A nanobody against an actinomycete cupin domain

The target is a cupin domain from Actinomycetes.

Target sequence: MGRRISGGNSLEIWRLRLPPNTSVEGVPHAPGTNEHLLVAAGRLTAGPTNDPRELAAGDLLAFAGDAPHTYRTTKTAADVTVVIASPVQT

Starting nanobody, numbered sequentially along the chain: QVQLVESGGGSAQPGGSLRLSCAVSGSIDDVLAMGWFRQAPGKQRELVARIRRRDGSINYADSVKGRFTISRDNGWNTVYLQSNSLKPEDSAVYYCNVMGELYPGHGKMHYWGQGTQVTVSS

Folding the sequences together gives this model.
């Protein structure tokens, strides 16, 4: 994980390797947080819990990270980069 | 790495019993809980029973309380579900589940087996 503050946001960058038959129950982040998920390899379903999208290698999904969200693999593993951009407060 | 293999599924008559087993391999030190979920056609996957590793506490779905018993061996290598007084409503694919922490404070990761079918005739 890397964290950087830029342009009024805090950025977290995570590399996540999901084995087959794995699901993630994501905790909502701070209000105004955006989450970007770049698929480096494999396939997964990801996004807001009420509207997840099918993704494959090379795809990028951006969604509101301050609501319930999920990642899910079935037959194949997935390797993803997750960027979480949260507003900086004083 | 954690690997999960279920066995013991099959067909039963109403009022019958099945014992499900899940062989768990890999490191247990990163695990928060182990248990069983099930999914019937057209329904969401639901918790059936869970044992938490930290304190050994057990939770059952209301629909199976008094009929199902979750247990494990001393080494946490095998998790069992003794399913008694089976009803047609218990028909589903049953999944072994291991729950771990994703990132500190960012959520949970669930590892699943491939599932084992339980069919209770009507």
């Amino acid at each position: 994980m890397g964290r950087r503050i830029s342009g009024g946001n805090s950025l977290e960058i995570w590399r996540l390797r999901l084995p087959p038959n794995t699901s993630v129950e994501g905790v909502p982040h701070a209000p105004g947080t955006n989450e970007h998920l770049l698929v480096a390899a494999g396939r997964l379903t990801a996004g807001p819990t009420n509207d997840p999208r099918e993704l494959a290698a090379g795809d990028l999904l951006a969604f509101a990270g301050d609501a319930p969200h999920t990642y899910r693999t079935t037959k194949t593993a997935a390797d993803v980069t997750v960027v979480i951009a949260s507003p900086v407060q004083t | 790495q954690v690997q999960l293999v279920e066995s013991g599924g099959g067909s039963a008559q109403p009022g019958g019993s099945l014992r499900l087993s899940c062989a768990v391999s890999g490191s247990i030190d990163d695990v928060l809980a182990m248990g069983w979920f099930r999914q019937a056609p057209g329904k969401q996957r639901e918790l059936v029973a869970r044992i938490r590793r930290r304190d050994g506490s057990i939770n059952y779905a209301d629909s199976v309380k008094g009929r199902f018993t979750i247990s494990r061996d001393n080494g946490w290598n095998t998790v069992y579900l003794q399913s008694n007084s089976l009803k047609p409503e218990d028909s589903a694919v049953y999944y072994c589940n291991v729950m771990g922490e994703l990132y500190p404070g960012h959520g949970k990761m669930h590892y699943w087996g491939q599932g084992t079918q339980v069919t209770v005739s009507s």

All structures and effects on binding here are computed by a model, not measured.

The first step changes the binder's Gly107, in CDR3, to Tyr. With this edit, the target is predicted to find the binder a looser partner. Glycine only grazes the target's Glu25 and Val27, while tyrosine lies against Val24, Gly26 and Tyr71 and hydrogen-bonds to Glu35. The added contacts do not explain the loss, and glycine stays.

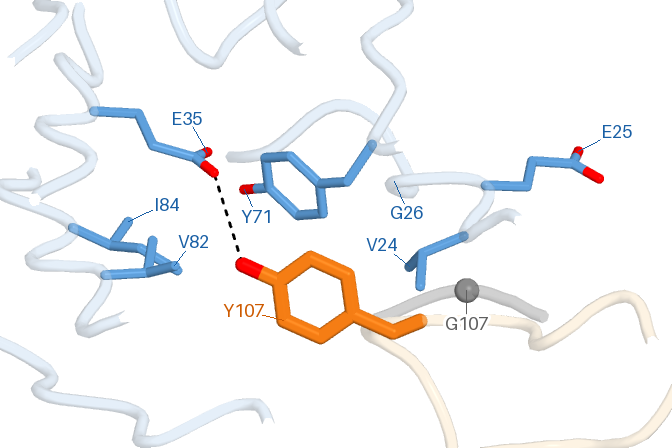
Gly107 to Tyr near the target's Val24, Gly26, Glu35 and Tyr71, with the old side chain gray, the new one orange and target residues blue. Here and below, any dashes link polar atoms that lie close in one sampled model; some don't hold up in repeat predictions, and the text doesn't count them.

Met109 to Ile, also in CDR3, is expected to improve binding. Methionine touches the target's Leu18, Thr22 and Val24, and isoleucine keeps only Thr22 and Val24. A stiffer, beta-branched side chain may suit this strand of the target better despite its shorter reach. Ile109 enters the running best.

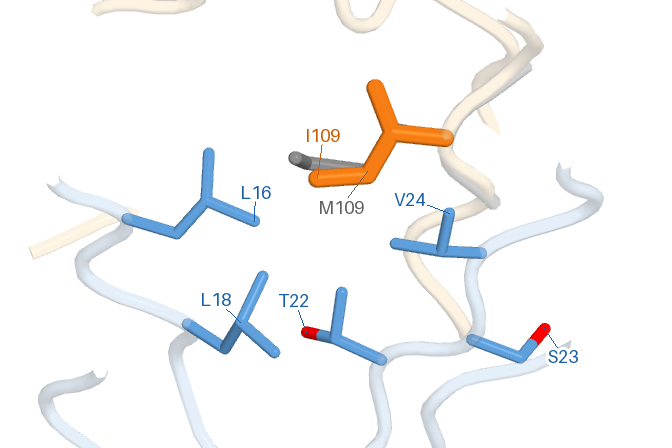
Met109 to Ile beside the target's Leu18, Thr22 and Val24.

Per the model, Leu102 to Val together with Ile109 to Thr probably impairs recognition severely. In CDR3, Val102 loses leucine's hold on the target's Leu16 and Val24, while Thr109 keeps Val24 but leaves Thr22. Both edits remove hydrophobic surface, a plausible cause, though their shares cannot be separated. Neither is kept.

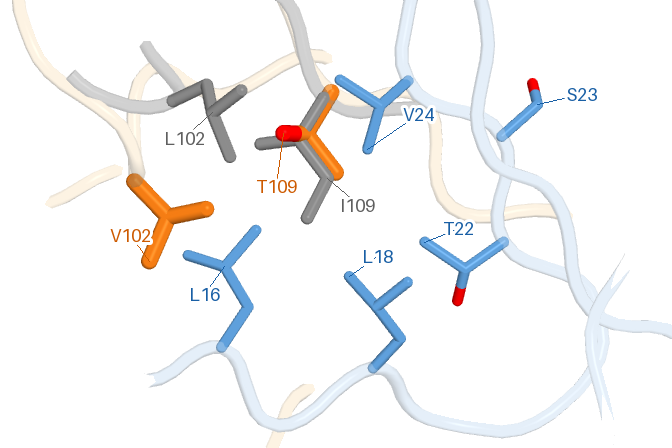
Leu102 to Val and Ile109 to Thr, with the target's Leu16, Thr22 and Val24.

If Pro104 to Ile is engineered into CDR3, the target should find the binder an essentially unchanged partner, by prediction. Neither residue makes lasting contact with the target, and the binder's Leu102 slips off the target's Leu16. The running best keeps proline.

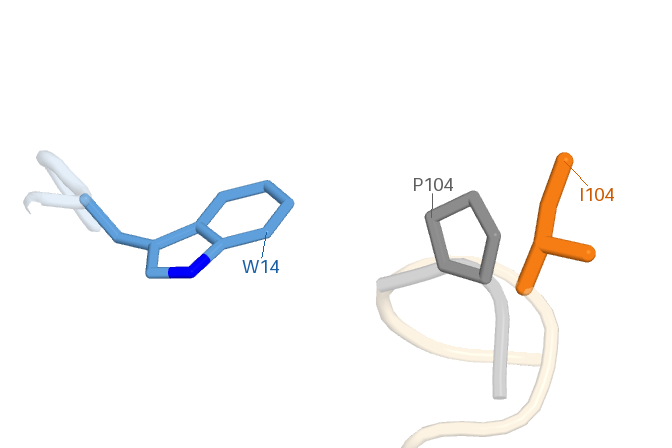
Pro104 to Ile near the target's Trp14.

Gly107 to Tyr, now alongside Ile109, is expected to weaken binding. The ring reaches the target's Leu16, Val24, Gly26 and Tyr71, and the binder's Tyr103 gains a hydrogen bond to the target's Arg15 backbone. However, the binder's Leu102 loses Val24 and its His106 loses His29, suggesting that tyrosine displaces its neighbours. The edit is dropped.

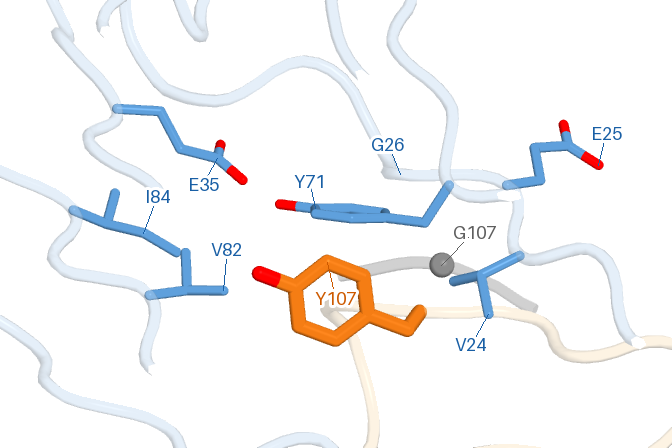
Gly107 to Tyr with the target's Val24, Gly26 and Tyr71.

Per the model, Ile109 to Phe probably harms recognition greatly. Isoleucine rests on the target's Thr22 and Val24, but with phenylalanine the binder has no reliable placement. The site may lack room for a rigid ring, and isoleucine stays.

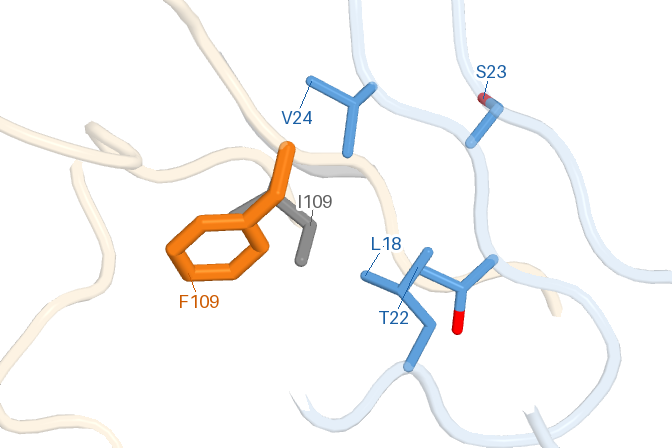
Ile109 to Phe near the target's Thr22 and Val24.

If Leu102 to Lys and Ile109 to Lys are both introduced, the predicted result is a far looser partner. The model cannot place this binder with confidence. Charges at positions that covered the target's Leu16, Thr22 and Val24 would be costly to bury, although either edit could dominate. Both are discarded.

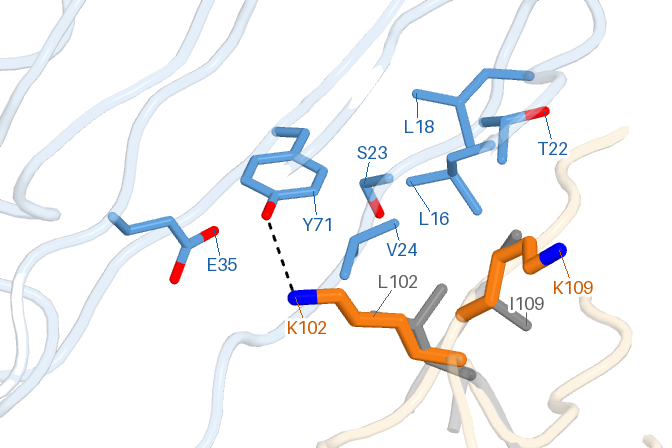
Leu102 to Lys and Ile109 to Lys, with the target's Leu16, Thr22 and Val24.

His110 to Gln, in CDR3, is expected to weaken binding. The backbone hydrogen bond to the target's Ser23 survives, but glutamine neither rests against Glu25 nor hydrogen-bonds to it as histidine does. The imidazole ring seems a better match for that acidic side chain, and it is retained.

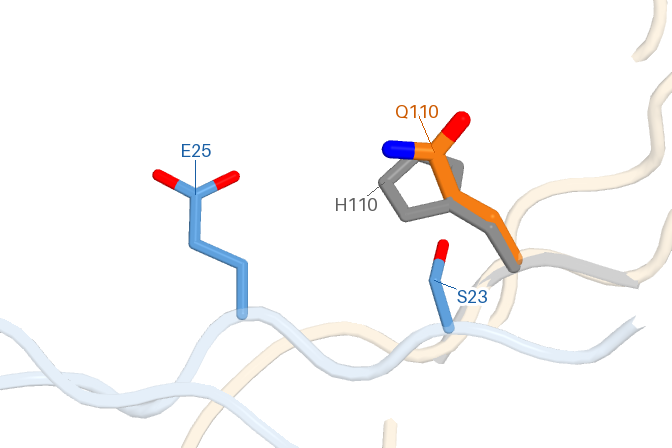
His110 to Gln beside the target's Ser23 and Glu25.

Per the model, Leu102 to Phe with His106 to Gly probably enhances recognition. Phe102 keeps the target's Leu16 and Val24 and adds Tyr71. Gly106, also in CDR3, gives up histidine's hydrogen bonds to the target's Glu12 and Val27 backbone and its contact with His29, merely skimming Gly26 and Val27. The binder's Pro104 now settles on the target's Trp14 and Leu16, while its Tyr103 leaves Leu16. A larger ring and a more flexible loop may both help, but neither is tested alone. Both join the running best.

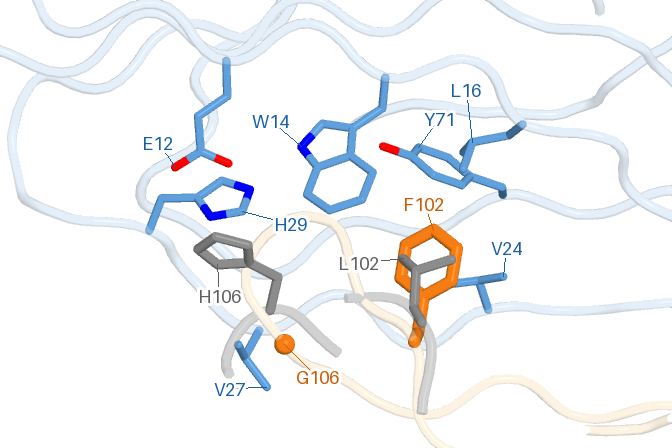
Leu102 to Phe and His106 to Gly, with the target's Glu12, Leu16, Val24, His29 and Tyr71.

With Met99 to Tyr in CDR3, the target is predicted to find the binder a looser partner. Neither side chain holds on to the target, so the effect is presumably indirect. The binder's Gln1 picks up the target's Arg17, but its His110 and Trp112 stop resting on Glu25 and Thr22, respectively. Methionine stays.

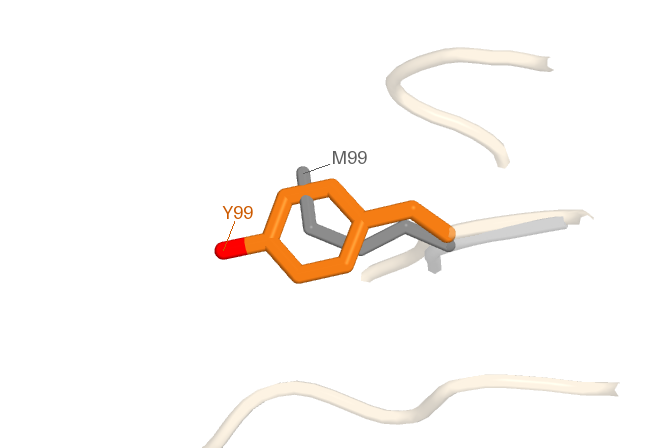
Met99 to Tyr, with no target residue close enough to be drawn.

Gly107 to Tyr, now with Phe102 and Gly106 present, is expected to weaken binding sharply. Tyrosine covers the target's Val24, Gly26, His29 and Tyr71 and hydrogen-bonds to His29 and His69. The binder's Phe102 loses Val24 and Tyr71, and its Pro104 loses Leu16. The two rings appear to compete for the same surface in this loop, and glycine remains.

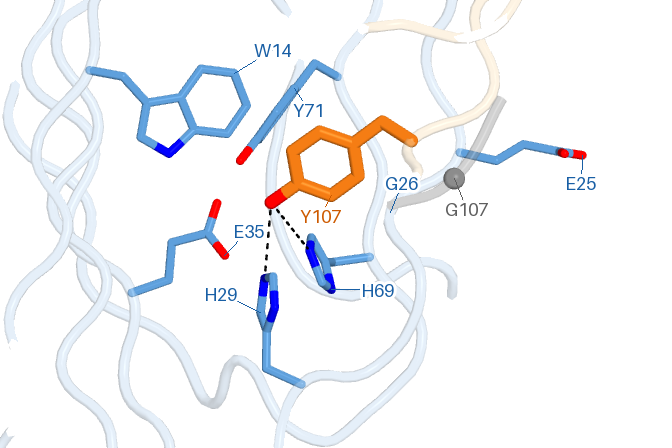
Gly107 to Tyr near the target's Gly26, His29, His69 and Tyr71.

Per the model, Tyr103 to Leu with His110 to Thr probably impairs recognition badly. Leu103, in CDR3, still touches the target's Trp14. Thr110 keeps the backbone bond to Ser23 but loses Glu25, and the binder's framework Trp112 loses its contact with Thr22 and hydrogen bond to Ser23. The glutamine result makes position 110 a suspect, without clearing Leu103. Neither is kept.

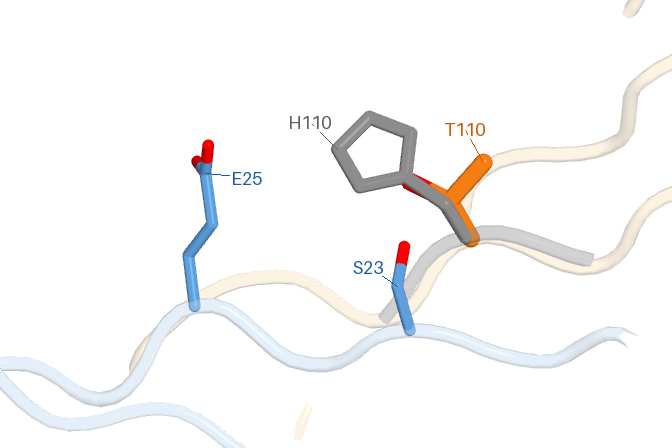
His110 to Thr beside the target's Ser23 and Glu25.

If Tyr103 to Pro is introduced, the modelled binder is about as tight a partner as before. Proline touches the target's Trp14 as tyrosine does, so an aromatic ring seems unnecessary here. The binder's His110 regains its hydrogen bond to the target's Glu25 with no clear benefit, and the running best keeps tyrosine.

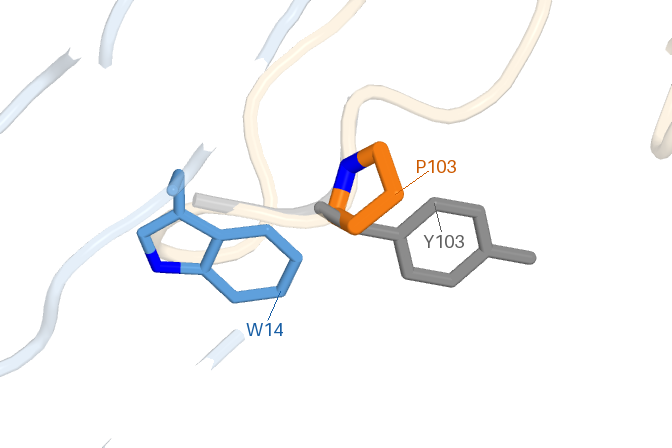
Tyr103 to Pro beside the target's Trp14.

Pro104 to Ile, on the current running best, is expected to improve binding. Isoleucine keeps proline's contacts with the target's Trp14 and Leu16 and extends to Val82. The earlier neutral result came when this position had no steady contact, so the edits at 102 and 106 have probably brought it within reach of this hydrophobic patch. Ile104 is carried forward.

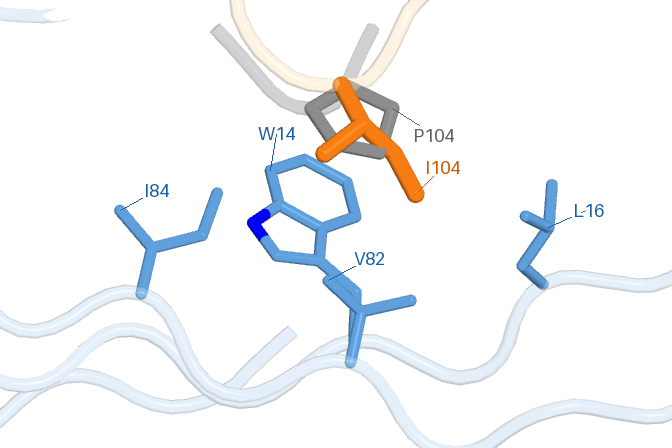
Pro104 to Ile with the target's Trp14, Leu16 and Val82.

Per the model, Gly105 to Gln with Tyr111 to Glu, both in CDR3, probably impairs recognition severely. Gln105 rests on the target's His29, which glycine only brushes. Glu111 gives up tyrosine's firm contact with Pro19 and Thr22, and the binder's Ile104 loses the target's Leu16. Replacing a ring on proline with a charge may be costly, as may stiffening the loop at 105. Both edits are dropped.

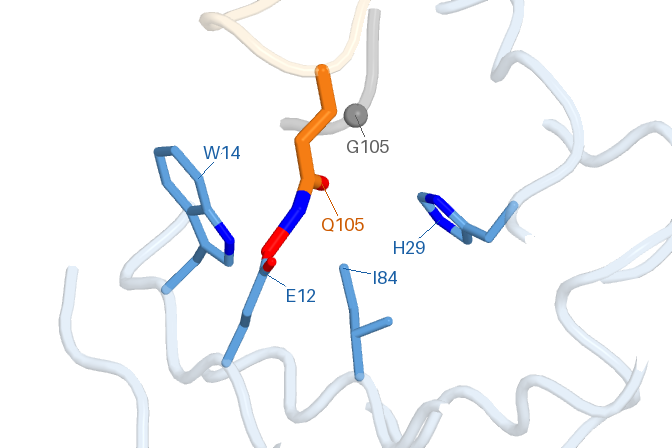
Gly105 to Gln near the target's Trp14 and His29.

With Tyr103 to Pro and Gly107 to Tyr together, the target is predicted to find a largely unchanged partner. Pro103 adds the target's Leu16 to Trp14. Tyr107 spreads over Val24, Gly26, Val27, His29, His69 and Tyr71, hydrogen-bonding to His29, Glu35 and His69. The binder's Phe102 and Ile104 gain the target's Leu18 and Ile84, respectively, while its Tyr111 loses Pro19. Pro103 or Ile104 may help the loop accommodate tyrosine, but the wider footprint brings no clear gain, and the running best stands.

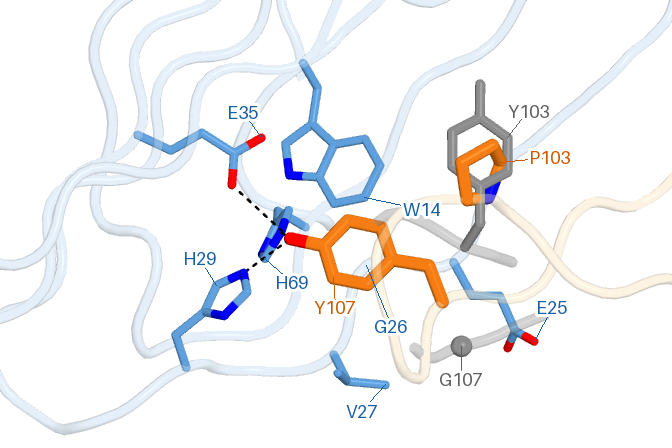
Tyr103 to Pro and Gly107 to Tyr, with the target's Trp14, His29, Glu35 and His69.

The overall best design carries Leu102 to Phe, Pro104 to Ile, His106 to Gly and Met109 to Ile. It is predicted to bind far better than the start, with a confidently modelled interface.

Final sequence: QVQLVESGGGSAQPGGSLRLSCAVSGSIDDVLAMGWFRQAPGKQRELVARIRRRDGSINYADSVKGRFTISRDNGWNTVYLQSNSLKPEDSAVYYCNVMGEFYIGGGKIHYWGQGTQVTVSS

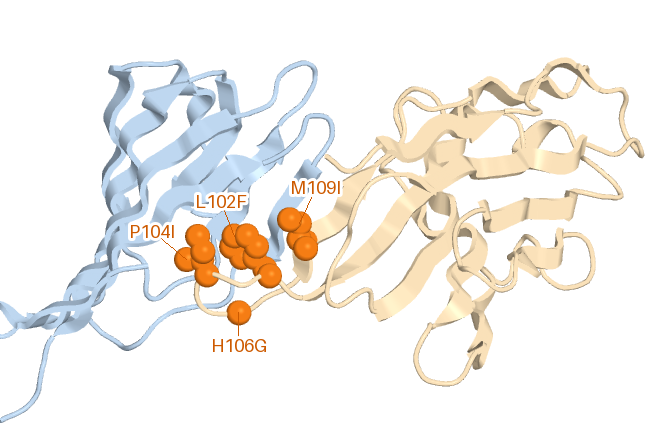
The whole final complex, with the target pale blue, the binder pale orange and side chains that differ from the start as orange spheres.

The predictions favor a CDR3 that covers the target's strands with well-fitted hydrophobic side chains. That means Phe102 on the target's Leu16, Val24 and Tyr71, Ile104 on Trp14, Leu16 and Val82, and Ile109 on Thr22 and Val24. The binder's Lys108, His110 and Trp112 anchor this arrangement through backbone hydrogen bonds to the target's Glu25, Ser23 and Asn21, respectively. Histidine is preferred at 110, beside the target's Glu25, and tyrosine is the safer choice at 111, over its Pro19 and Thr22. Position 103 accepts tyrosine or proline against the target's Trp14, and glycine serves at 106 when paired with Phe102.

They disfavor phenylalanine at 109, tyrosine at 99, and shrinking or charging 102 and 109 together. Glycine is the safer choice at 107, where tyrosine adds contacts but at best leaves predicted binding unchanged.